Nanobody changes against tubulin-specific chaperone A

Target, tubulin-specific chaperone A from Mesangiospermae: MATMRNLKIKTGTCKRIIKELHSYEKEVEREAAKTADMKEKGADSYDLKQQENVLAESRMMVPDCRKRLEAALADLKGTLGELEESEQKSGPEIDDARRTIVEGRP

Starting nanobody (VHH): QVQLQESGGGLVQAGGSLRLSCKASGITDNSYIMTWYRQAPGKERELVALIYNGVSTRTVDSVKGRFTISRDNVQNTVYLEMNNLKPEDTAVYYCNARKRGSIYGYWGQGTQVTVSS

Predicted complex (target, then binder):
Amino acid sequence: MATMRNLKIKTGTCKRIIKELHSYEKEVEREAAKTADMKEKGADSYDLKQQENVLAESRMMVPDCRKRLEAALADLKGTLGELEESEQKSGPEIDDARRTIVEGRP
Amino acid sequence: QVQLQESGGGLVQAGGSLRLSCKASGITDNSYIMTWYRQAPGKERELVALIYNGVSTRTVDSVKGRFTISRDNVQNTVYLEMNNLKPEDTAVYYCNARKRGSIYGYWGQGTQVTVSS
Repeated sequence: MATMRNLKIKTGTCKRIIKELHSYEKEVEREAAKTADMKEKGADSYDLKQQENVLAESRMMVPDCRKRLEAALADLKGTLGELEESEQKSGPEIDDARRTIVEGRP
Repeated sequence: QVQLQESGGGLVQAGGSLRLSCKASGITDNSYIMTWYRQAPGKERELVALIYNGVSTRTVDSVKGRFTISRDNVQNTVYLEMNNLKPEDTAVYYCNARKRGSIYGYWGQGTQVTVSS
């Protein structure tokens, strides 16, 4: 049976994954910008290759994190739906869960 | 202090399997990104697979479903299990260990994989 405690826990899980995903996405943005700048300025070929490797690796981290978030959001949505069916439609835990689901959308 | 030693390469017929090992000394936690790269004759070194946080894995599309990366934290060894090998997989395979935030990592000496048709 879904509970407000369960909802709060699953909301927290989603928030942590959202923060992790944003961190990886920001890293990709930073590494892509650095790579582009190095190419424009004619950086040393060895350093550019190392930077290209770093960029490639950073890009590979994002899909796994998105998949984990999708699964966690589905679980959160399921718990929220059960509480709504049992007439528990308001409160800070409910509001937080709804807000978190919106933040986690692609 | 970090040292990487690849092994397990060799000659294999197309459709065959090999398991590569990367023994990592000096790595005591999951803070390193462990990666397999390969370099075919006349080509640039390219990313094949990585494992981060000790458990999260990714492979490039060209080897998806055929190659699996894994890590044994007790043995400090990273594996690349290669199945249904194709001549296009012929390359020197390198292990790399890099901390997040650094552009420089540690490289092994490489192990040759040759897939005959």

The site was a helical surface where the target's Tyr24, Val54, Met60 and Met61 lay among the acidic Glu27, Asp47, Glu57 and Asp64. The nanobody met it with all three CDRs and with framework residues. Numbering is sequential along each chain and follows no antibody scheme. Every structure and outcome here was computed, and none was measured.

1. T35N/R98S was expected to reduce affinity sharply relative to the starting design, the initial parent sequence. In CDR3, Arg98 had rested on target Val54 and formed a salt bridge with target Glu57, which Thr35 of CDR1 only grazed. The mutant could not be placed reliably. Loss of the salt bridge was a likely cause, although the two changes were not separated.

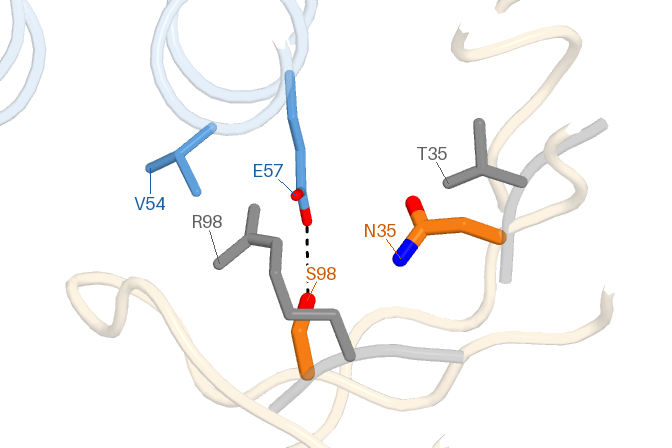
T35N/R98S near target Val54 and Glu57, with old side chains in gray, new ones in orange and target residues in blue. Dashes in these pictures mark polar contacts in a single prediction; the text follows the consensus of the predictions, so the two can differ.

2. R58K/Y104D was expected to reduce affinity. In CDR2, Arg58 had contacted target Met60 and Pro63 and paired with Asp64, while Tyr104 of CDR3 lay against target Tyr46 and Gln50 and hydrogen-bonded to Asp47. No dependable pose emerged, perhaps because the new carboxylate was repelled by target Asp47.

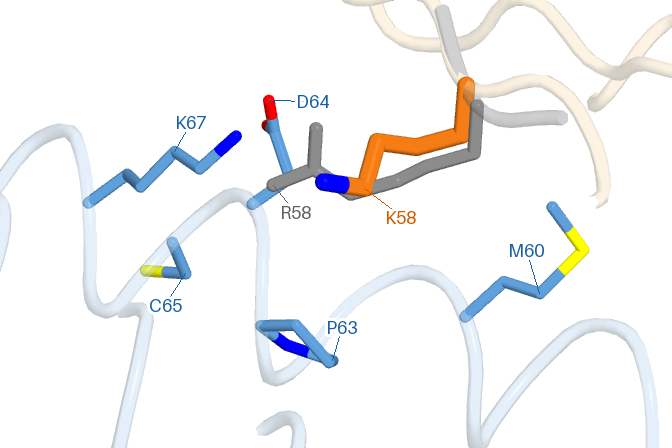
R58K with target Met60, Pro63 and Asp64.

3. For Y52F/R100W, the prediction was reduced affinity. Tyr52 of CDR2 had sat against target Tyr24 and Met61 and hydrogen-bonded to Asp64, and Arg100 of CDR3 had met target Tyr24 and formed a salt bridge with Glu27. The mutant's placement was uncertain. It lacked both the hydroxyl and the positive charge, and either loss could have mattered.

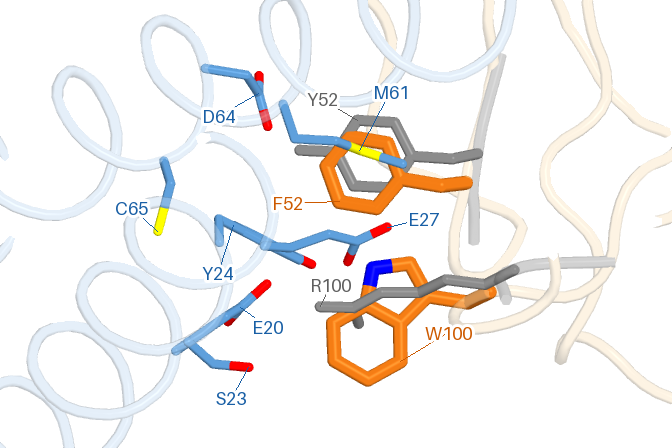
Y52F/R100W with target Tyr24, Glu27, Met61 and Asp64.

4. I103V was expected to leave affinity about the same. Ile103 of CDR3 had leaned on target Val54, whereas the shorter valine only brushed target Lys34, Gln50 and Val54. Binder Tyr104 also lost its contact with target Tyr46. These contacts apparently contributed little, and the parent sequence was kept.

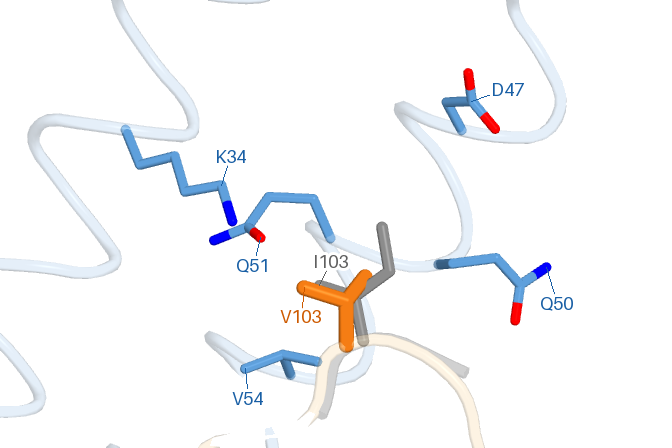
I103V with target Lys34, Gln50 and Val54.

5. R98H was expected to reduce affinity, and it gave no trustworthy pose. Histidine is shorter than arginine and mostly uncharged at neutral pH, so it probably could not replace the salt bridge to target Glu57.

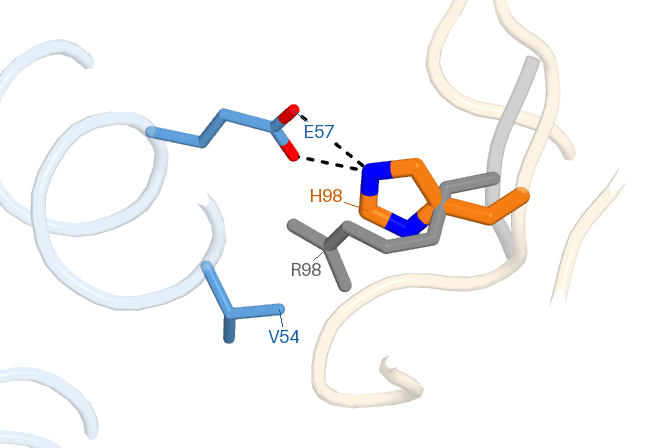
R98H beside target Val54 and Glu57.

6. With R58K/Y104N, expected affinity was essentially unchanged, and the parent sequence stayed. Binder Lys58 still lay against target Met60 and Asp64, without arginine's hydrogen bond or salt bridge, and binder Asn104 made no lasting contact. This mutant differed from mutant 2 only in having an amide instead of an acid at position 104, which suggested that the negative charge had caused the earlier loss.

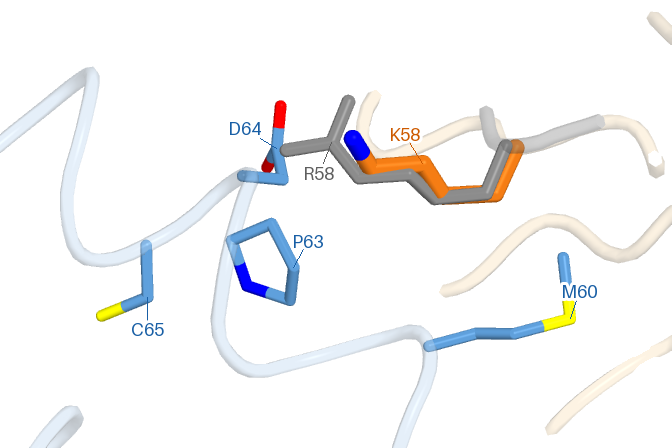
R58K beside target Met60, Pro63, Asp64 and Cys65.

7. A reduction in affinity was expected from S56F/R100Y. Ser56 of CDR2 had only skimmed target Asp64, while binder Arg100 had paired with target Glu27. The mutant had no well-defined position on the target. Tyrosine could not supply the lost charge, though a bulky ring at position 56 may also have interfered.

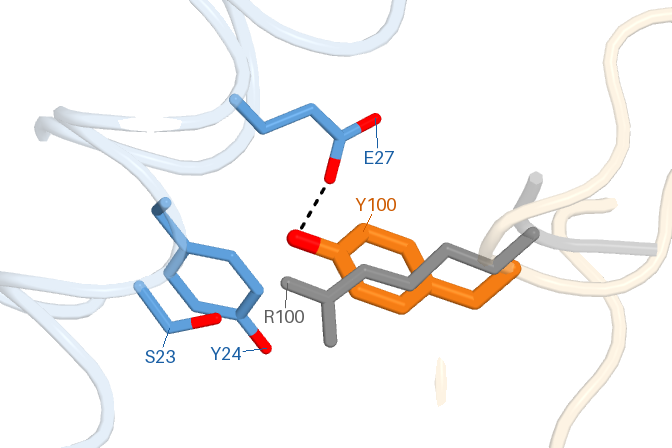
R100Y with target Ser23, Tyr24 and Glu27.

8. R98G was expected to reduce affinity greatly. Glycine left no side chain to cover target Val54 or pair with Glu57, and no reliable complex was obtained. This single change pointed to binder Arg98 as an anchor, although added backbone flexibility may have contributed.

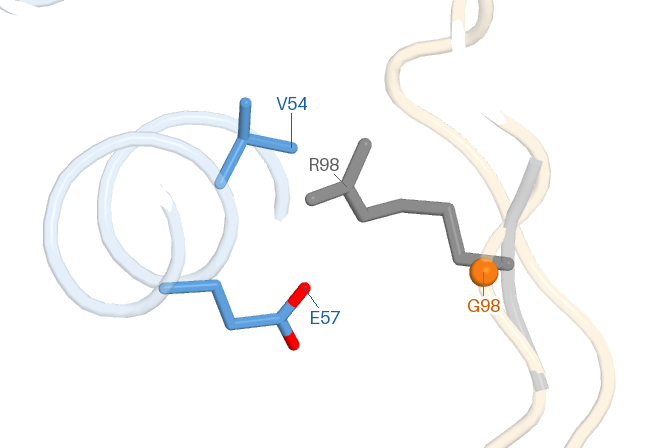
R98G, laid onto the parent sequence's pose, with target Val54 and Glu57.

9. L50Q/R100Q was expected to reduce affinity by a wide margin. Leu50 of CDR2 had nestled against target Glu57 and Met60, and binder Arg100 had engaged target Tyr24 and Glu27. The pose became unclear, plausibly because the two glutamines removed a hydrophobic contact and a charge pair at once.

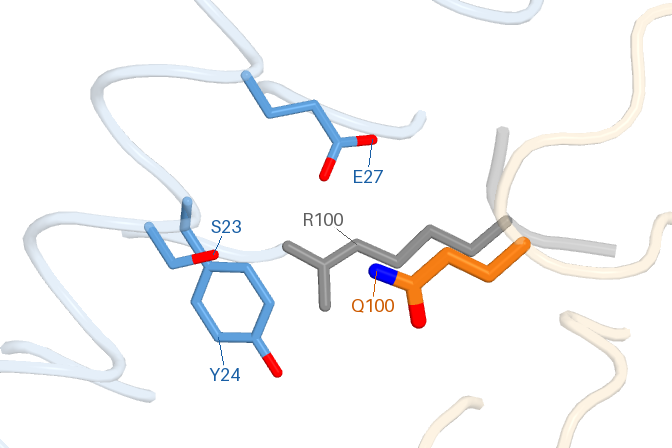
R100Q, laid onto the parent sequence's pose, with target Ser23, Tyr24 and Glu27.

10. I103F was expected to enhance affinity, and this mutant became the parent sequence. Where isoleucine had touched target Val54, phenylalanine spread across target Asp47, Gln50 and Gln51, and its backbone hydrogen-bonded to Gln50. Binder Tyr104 lost its contacts with target Tyr46 and Asp47, but the ring's broader fit along the helix seemed to outweigh that.

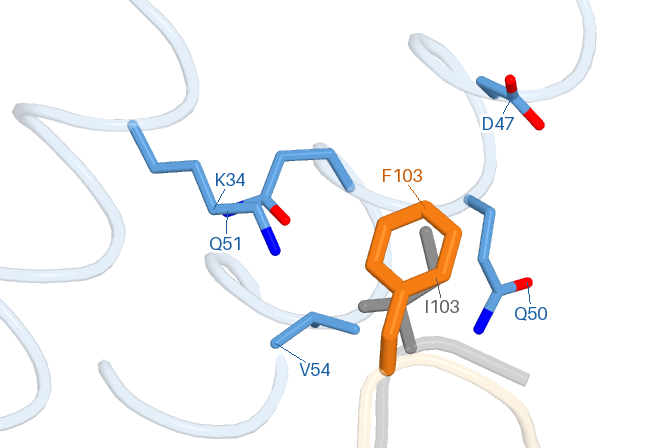
I103F with target Asp47, Gln50, Gln51 and Val54.

11. R58N was expected to enhance affinity and was carried forward. In this parent sequence, binder Arg58 touched target Met60, Pro63 and Asp64 but no longer made a salt bridge. Asparagine kept just the contact with target Met60 and the hydrogen bond to its backbone, while binder Tyr104 regained contacts with target Asp47 and Gln50. A compact side chain may have made the same bond at less cost in flexibility, but the contacts did not clearly explain the gain.

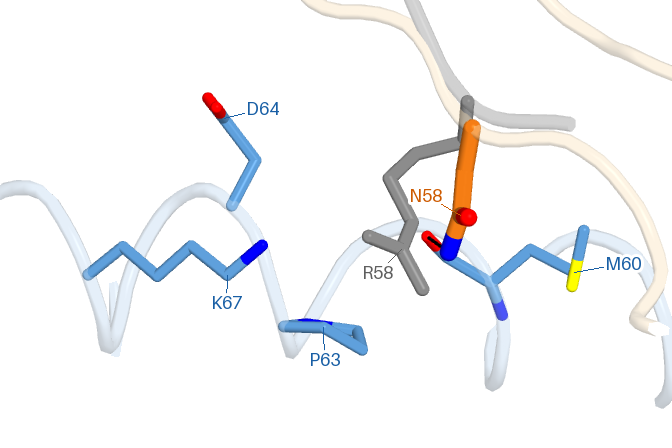
R58N with target Met60, Pro63 and Asp64.

12. Enhanced affinity was expected for Y52W/S56N, and both changes entered the parent sequence. Binder Trp52 kept tyrosine's contacts with target Tyr24 and Met61, reached Asp64, and hydrogen-bonded to Tyr24 instead of the Met61 backbone. Binder Asn56 made only glancing contacts where serine had by now bonded to target Asp64. The binder's Asn53 switched its hydrogen bond from target Glu20 to Tyr24, and its Tyr104 lost the regained contacts. The larger indole may have filled this patch better, but neither change was tried alone.

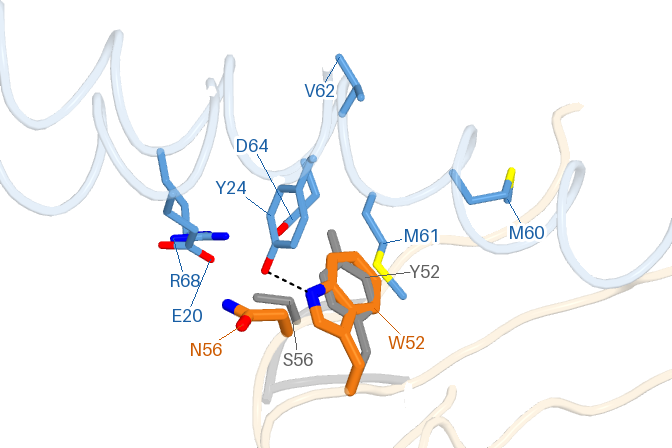
Y52W/S56N with target Glu20, Tyr24, Met61 and Asp64.

13. F103I/Y104L made little difference to expected affinity and was not retained. Binder Ile103 now lay against target Gln50 and Gln51, preserving part of phenylalanine's footprint, which may explain the tolerance. Binder Leu104 found no stable partner, but the tyrosine had scarcely reached target Gln50 anyway.

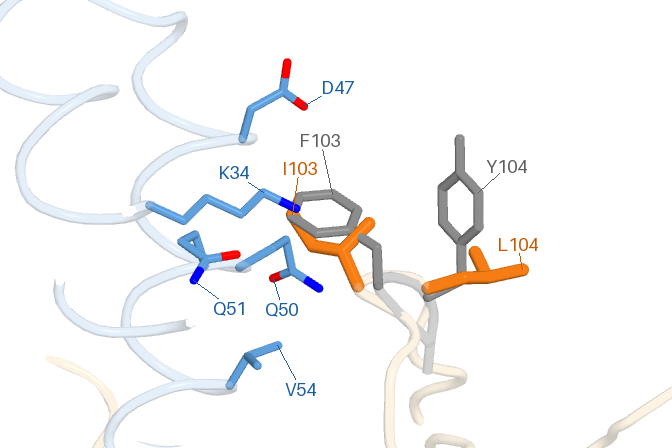
F103I/Y104L with target Asp47, Gln50 and Gln51.

14. L50I/R98F was expected to reduce affinity severely. The nanobody adopted a different pose, with Ile50 against target Asn53 instead of Glu57 and Met60, and Phe98 against target Asp47, Gln50, Gln51 and Val54. The new packing apparently could not make up for the lost salt bridge to target Glu57, though the change at position 50 may have shared the blame.

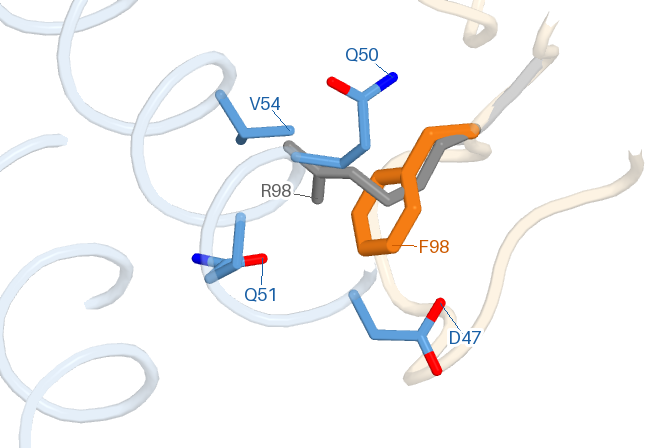
R98F, with the old binder laid onto the new pose, near target Asp47, Gln50, Gln51 and Val54.

15. Y104H was expected to have little effect on affinity, so the parent sequence stood. Histidine, like tyrosine, made only marginal contact with target Gln50. The backbone hydrogen bond from binder Arg45 to target Lys49 disappeared without evident cost.

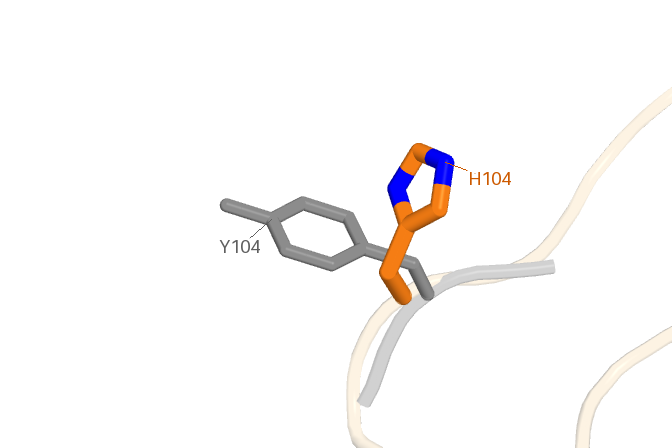
Y104H, with no target residue near enough to be drawn.

16. For W52I/N56L, a large reduction in affinity was expected. Binder Ile52 touched only target Met61, giving up tryptophan's contacts with Tyr24 and Asp64. Binder Leu56 settled against target Tyr24, Met61, Asp64 and Cys65, and hydrogen bonds appeared elsewhere, to target Ser23, Asp47 and Asp64. These gains did not compensate, suggesting that the aromatic ring at position 52 mattered, although leucine's own effect was not isolated.

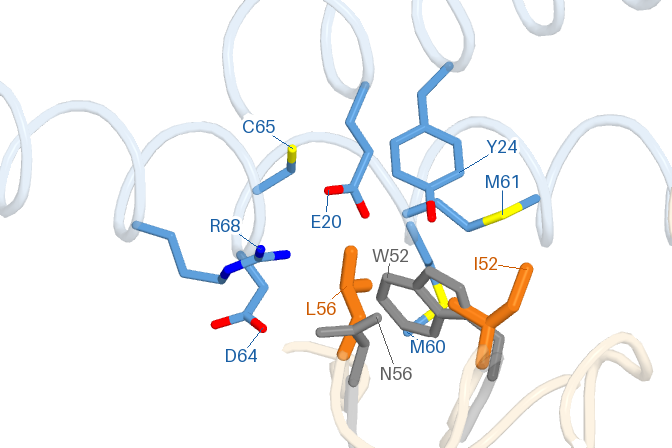
W52I/N56L with target Tyr24, Met61, Asp64 and Cys65.

The best design carried Y52W/S56N/R58N/I103F. Its interface was modelled with confidence, and together the changes were expected to enhance affinity greatly over the start.

Final sequence: QVQLQESGGGLVQAGGSLRLSCKASGITDNSYIMTWYRQAPGKERELVALIWNGVNTNTVDSVKGRFTISRDNVQNTVYLEMNNLKPEDTAVYYCNARKRGSFYGYWGQGTQVTVSS

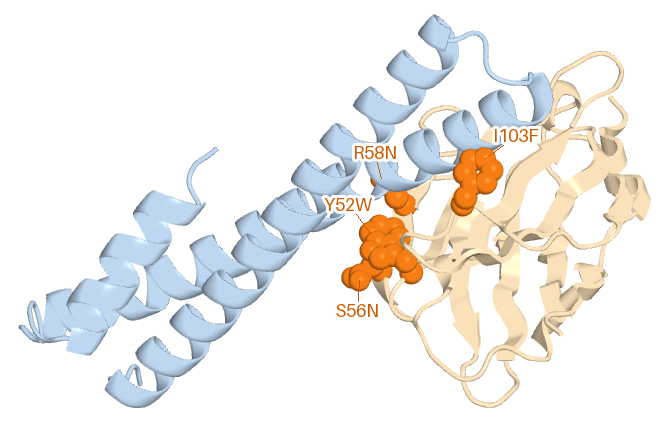
The whole final complex, with the target in pale blue, the binder in pale orange and side chains that differ from the start as orange spheres.

The predictions favored a binder that met this target's acids with arginine: Arg98 for target Glu57 and Arg100 for target Glu27. Every mutant lacking either had lower expected affinity, though only position 98 was changed alone. They also favored a large aromatic residue at position 52 against target Tyr24 and Met61, with Trp52 accompanied by Asn56, and a compact asparagine at 58 bonded to the backbone of target Met60. Position 103 was best served by a hydrophobic side chain reaching target Gln50 and Gln51, as phenylalanine did, and as isoleucine did in a later background.

Around these, binder Ile33, Leu47, Leu50 and Val60 covered the target's Met60 and Met61, binder Tyr37 hydrogen-bonded to target Glu57, and binder Glu44 and Arg45 held target Lys49. Position 104 tolerated several neutral residues. The predictions argued against an acid there and against replacing either key arginine, and, on the weaker evidence of paired changes, against altering Leu50 or removing the ring at position 52.